A binder for this site on the bacterial large ribosomal subunit protein bL21 had to meet two chemical demands at once. The strands and loops of the site mix hydrophobic side chains, which favor burial, with charged and polar groups, which need new partners when they lose contact with water.

The target sequence was: MYAIVETGGKQYRATQGTVLQVEKLDGAVGSTVTLDKVLLISGEWTTKVGTPVIPKAKVTGEIVAQGRTPKIIVFKKKRRKAYRRSRGHRQSFTSVKITGISEG

The starting design was a helical minibinder of 83 residues: DEMRERRQIERLSGQAERLIDKIKKLAREKKFRRKLEKKAKELRRIMRKYENGEEDLEDIIMDLEFLLVSLGRLLYKVEKANQ

Each mutation was made in the best binder so far, called the parent. All structures and changes in binding described here were computational predictions, and none was measured.

## Design 1: R11K

The mutation R11K, in helix 1, ranked far worse than the parent. Binder Arg11 had hydrogen-bonded to the backbone of target Glu44 and rested against target Trp45, whereas the lysine variant could not be placed reliably. Retaining the charge was apparently no substitute for the flat guanidinium group.

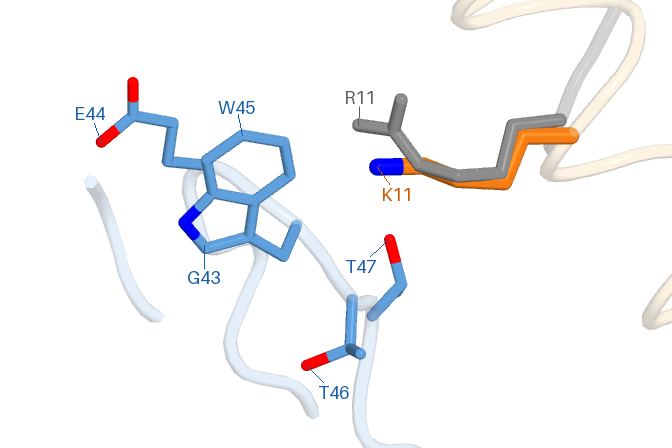
R11K, with the old side chain in gray, the new one in orange and target residues Gly43 to Thr47 in blue. Throughout, dashed lines are the polar contacts of just the one model drawn; only those that persist from model to model count as bonds in the text.

## Design 2: K38R

In helix 2, K38R left the ranking essentially unchanged, and the parent was retained. Neither side chain touched the target consistently. Contacts of binder Leu68 with target Leu40 and binder Val69 with target Ile4 disappeared at no evident cost.

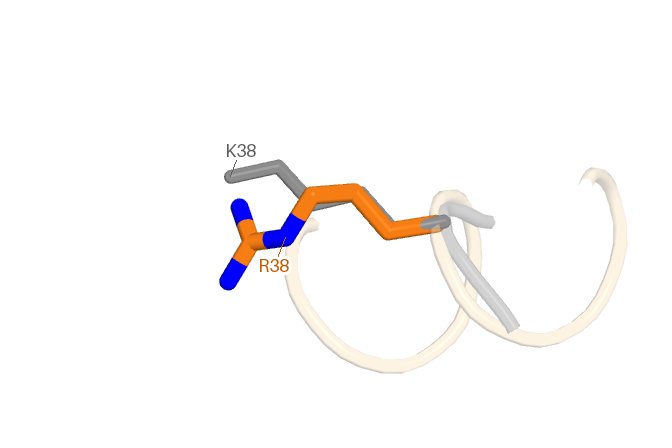
K38R, with no target residue near enough to be drawn.

## Design 3: Y76Q

With Y76Q in helix 3, the design ranked far worse. The tyrosine had lain against Thr51 and Pro52 in a target loop, and with glutamine the predicted complex became uncertain. A flexible amide probably could not replace the broad ring surface.

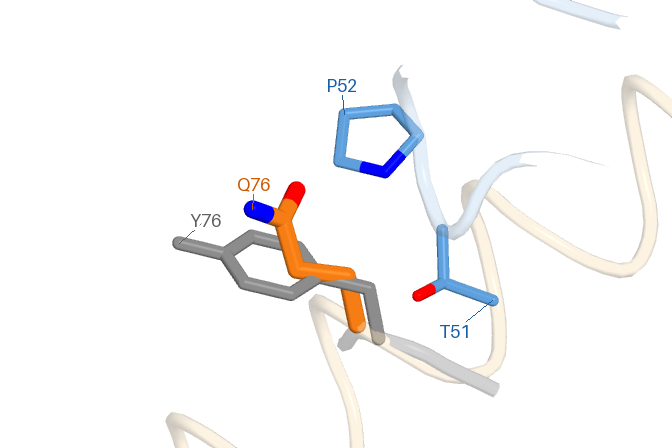
Y76Q beside target Thr51 and Pro52.

## Design 4: L12R

L12R, in helix 1, ranked much worse than the parent. Leucine's packing against target Thr47 gave way to hydrogen bonds with target Ser42 and Thr47, while binder Gln8 lost its bonds to target Tyr2 and Ser42. The long arginine may have displaced its neighbor.

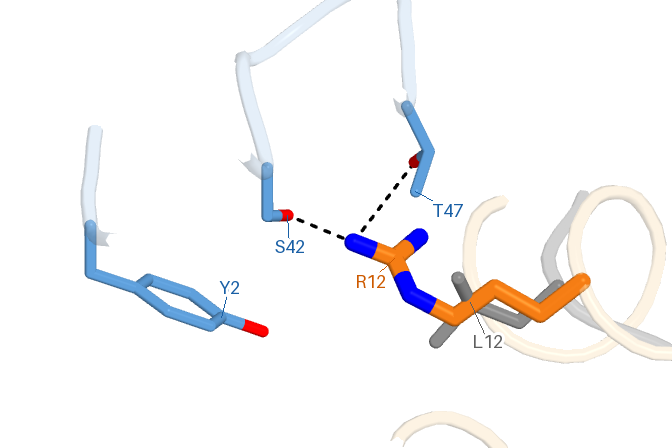
L12R with target Tyr2, Ser42 and Thr47.

## Design 5: G72M

Introducing G72M into helix 3 made the ranking far worse. Glycine had only grazed target Val49, Gly50 and Thr51, and no dependable binding arrangement emerged with methionine. The helix likely passed too close to the target here to admit a large side chain.

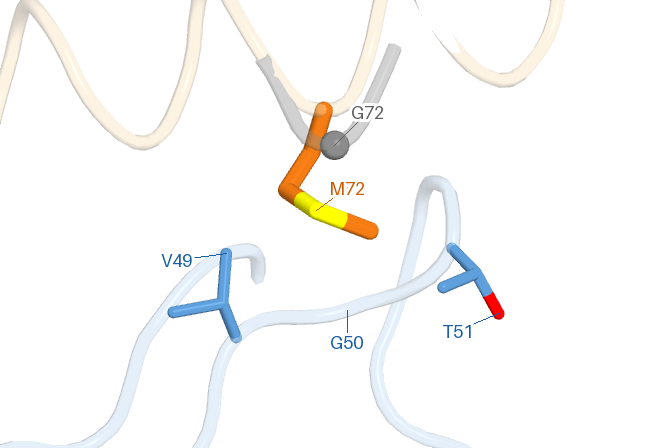
G72M near target Val49, Gly50 and Thr51.

## Design 6: E65F

The helix 3 mutation E65F ranked worse. Glutamate had hydrogen-bonded to target Tyr2, packed against target Tyr2 and Leu40, and formed a salt bridge with target Arg13. Phenylalanine extended that packing to target Ser42 but made neither polar interaction. Binder Met62 gained contact with Arg13, while binder Gln8 lost its bond to Tyr2, possibly leaving the tyrosine short of polar partners.

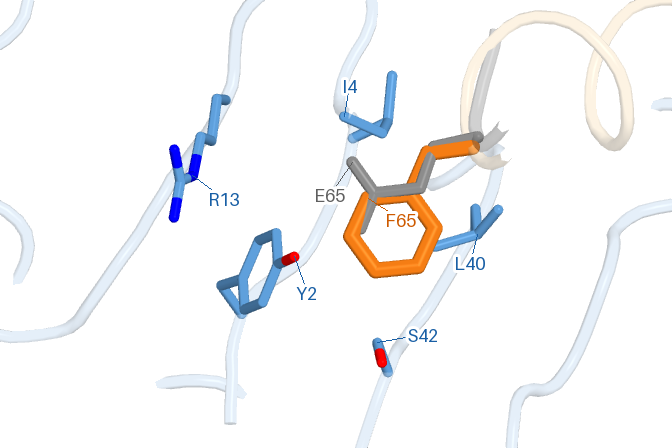
E65F among target Tyr2, Ile4, Arg13, Leu40 and Ser42.

## Design 7: E65M

E65M, at the same position, also ranked worse. Methionine touched target Tyr2, Ile4, Arg13 and Leu40, and binder Gln15 and Glu58 gained contacts with target Thr47 and Arg13, respectively. These gains seemingly did not offset the loss of glutamate's polar interactions.

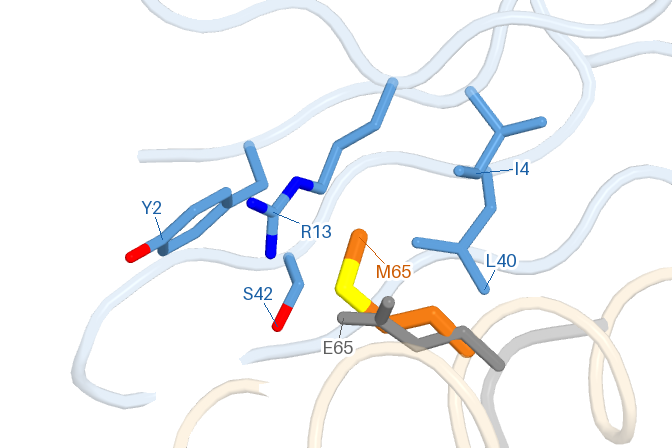
E65M with target Tyr2, Ile4, Arg13, Leu40 and Ser42.

## Design 8: R11T

The design carrying R11T ranked far worse. Threonine held no stable contact with the target, although binder Glu65 gained one with target Ile4. Together with the lysine result, this suggested that the target's Glu44 and Trp45 called for both the reach and the head group of arginine.

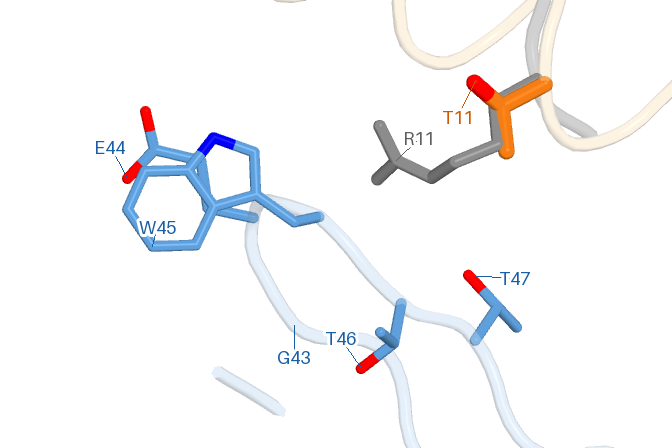
R11T with target residues Gly43 to Thr47.

## Design 9: L68M

A worse ranking followed L68M in helix 3. Leucine had covered target Leu40 and Val49, but methionine kept only Val49, and binder Arg11 no longer lay against target Trp45. The branched side chain appeared to fit this hydrophobic patch more closely.

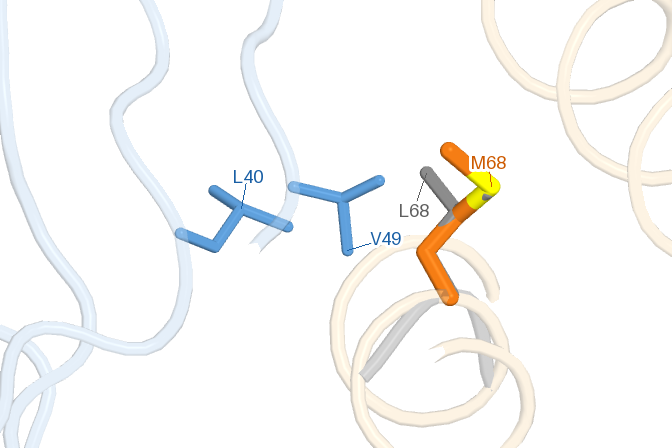
L68M beside target Leu40 and Val49.

## Design 10: R73V

R73V, in helix 3, ranked worse than the parent. Arginine's salt bridge with target Glu6 was lost, and valine merely brushed target Pro52. New packing between binder Leu75 and target Thr51 apparently fell short of replacing the charge pair.

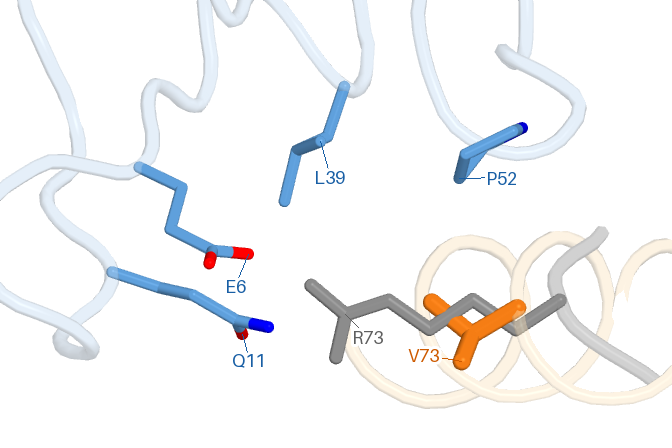
R73V with target Glu6, Gln11, Leu39 and Pro52.

## Design 11: Y76L

With Y76L, the ranking was far worse. The ring that had met target Thr51 and Pro52 was gone, and the model could not settle on a trustworthy complex. Since both glutamine and leucine fared poorly, tyrosine's size and flat shape probably mattered more than hydrophobicity alone.

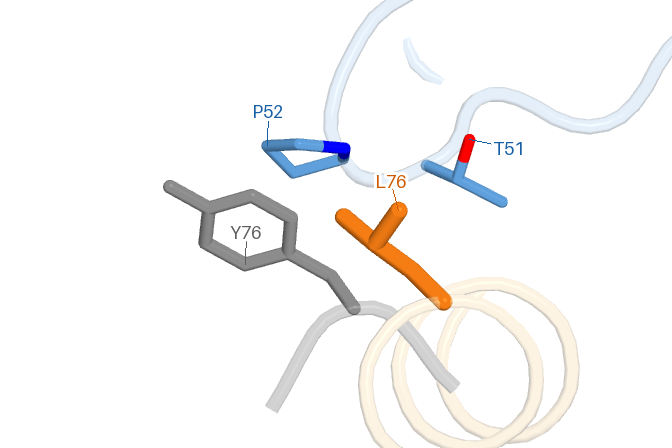
Y76L beside target Thr51 and Pro52.

## Design 12: E58D

E58D, in helix 3, ranked better and became the parent. Both acids formed a salt bridge with target Arg13, so the contacts did not explain the gain. Aspartate, one methylene shorter, may have given up less flexibility on pairing.

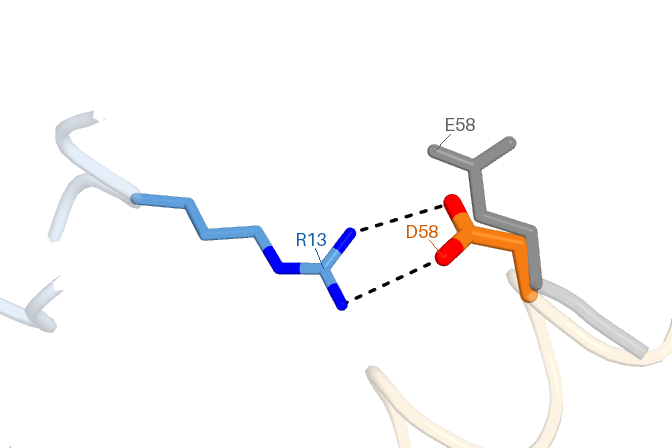
E58D with target Arg13.

## Design 13: V69L

Added to the Asp58 parent, V69L in helix 3 ranked worse. Valine had nestled against target Ile4, Leu39 and Leu40, and leucine lost Ile4. Binder Leu12 and Gln15 lost interactions with target Thr47, as did binder Glu65 with target Leu40. New contacts from binder Leu19, Glu65 and Leu75 to target Val49, Ile4 and Thr51, respectively, suggested that the extra bulk had shifted the helices.

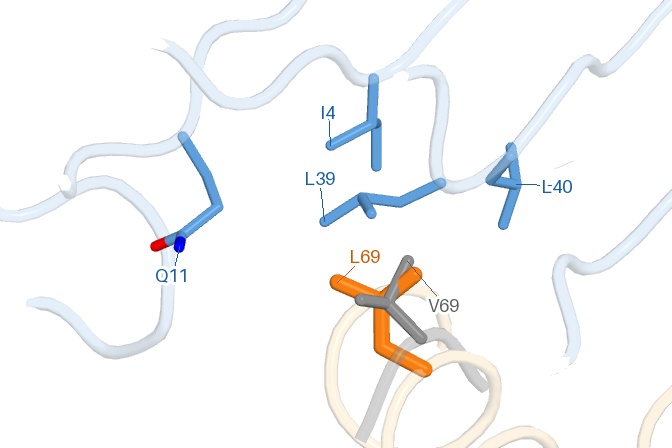
V69L among target Ile4, Gln11, Leu39 and Leu40.

## Design 14: V69S

V69S ranked far worse than the parent. In place of valine's fit against target Ile4, Leu39 and Leu40, the prediction offered no reliable orientation. Serine was presumably too small and polar for this patch, as leucine seemed too large.

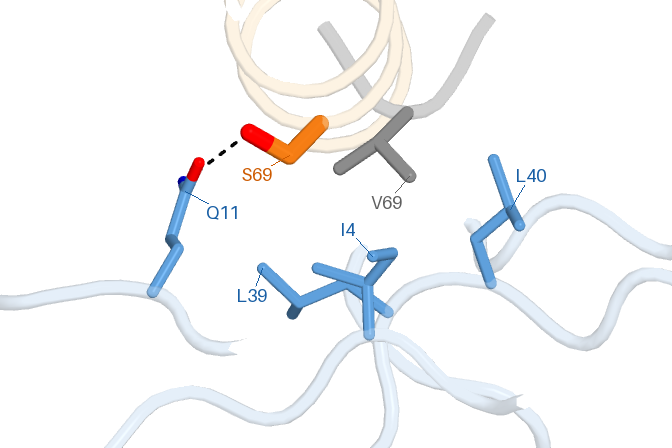
V69S with target Ile4, Gln11, Leu39 and Leu40.

## Design 15: Q8K

The helix 1 mutation Q8K ranked better and was carried forward with E58D. Lysine hydrogen-bonded to target Tyr2 and Ser42 just as glutamine had, leaving the improvement unexplained by contacts. Its positive charge may have suited the nearby target loop bearing Glu44.

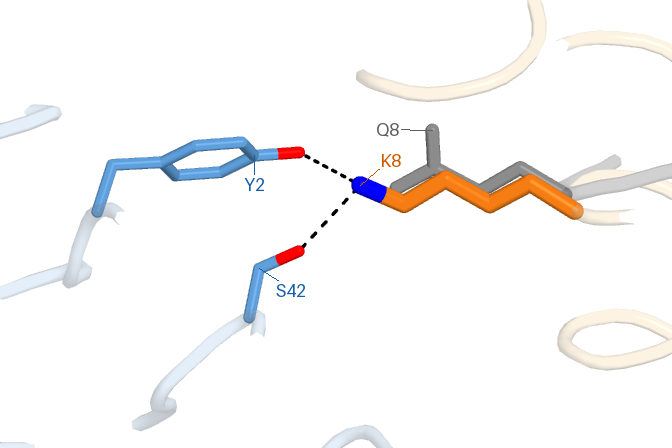
Q8K beside target Tyr2 and Ser42.

## Design 16: L12G

L12G ranked level with the parent and was not adopted. Packing against target Thr47 vanished, as did the bond from binder Lys8 to target Tyr2, while binder Glu65 bonded to target Ser42 and binder Leu68 picked up target Leu40. The position seemed to tolerate losing its side chain more readily than gaining an arginine.

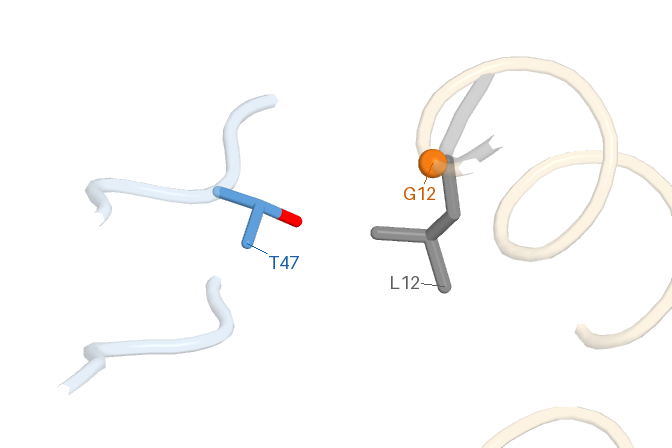
L12G with target Thr47.

## Design 17: E65S

With E65S, the design ranked better and replaced the parent. Serine kept the hydrogen bond and packing with target Tyr2 but gave up target Arg13 and Leu40. Binder Ile61 and Met62 now also met Tyr2, binder Lys8 exchanged its Tyr2 bond for one to the backbone of target Gly43, and binder Phe66 left target Gln11. Given the phenylalanine and methionine results, the bond from position 65 to Tyr2 probably mattered more than the salt bridge, and a small side chain may have let neighbors approach.

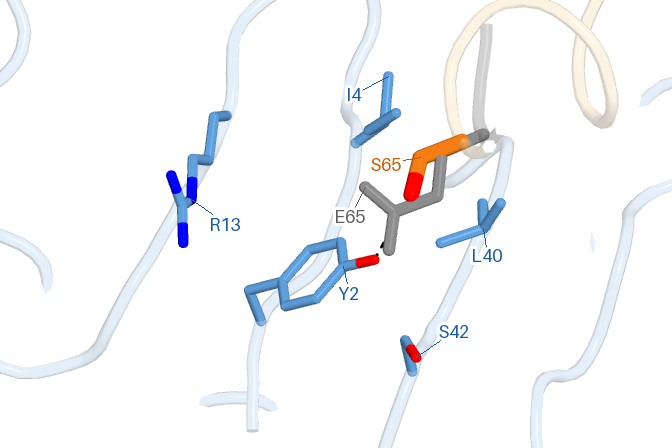
E65S among target Tyr2, Ile4, Arg13, Leu40 and Ser42.

## The resulting interface

The best design combined Q8K, E58D and E65S and ranked far better than the start, with a confidently predicted interface.

Its sequence was: DEMRERRKIERLSGQAERLIDKIKKLAREKKFRRKLEKKAKELRRIMRKYENGEEDLDDIIMDLSFLLVSLGRLLYKVEKANQ

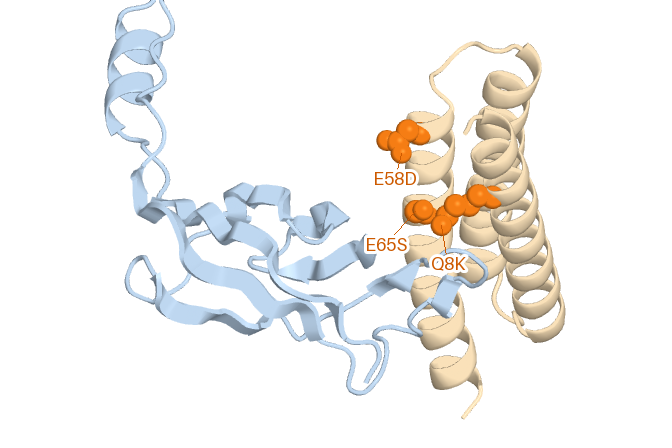
The final complex, with the target in pale blue, the binder in pale orange and the side chains that differ from the start as orange spheres.

The predictions favored a closely fitted hydrophobic center on binder helix 3: Val69 against target Ile4, Leu39 and Leu40, Leu68 against target Leu40 and Val49, and the Tyr76 ring against target Thr51 and Pro52, with Gly72 apparently providing clearance. Complementary charges flanked this center, binder Asp58 pairing with target Arg13 and binder Arg73 with target Glu6. Target Tyr2 was best served by a small hydrogen-bonding residue at binder position 65.

On helix 1, the predictions favored long basic side chains, with Lys8 reaching target Ser42 and Gly43 and Arg11 reaching the backbone of target Glu44. They disfavored added bulk at binder positions 12, 69 and 72, large nonpolar residues at 65, methionine at 68 and serine at 69, along with every replacement tried for Arg11, Arg73 and Tyr76.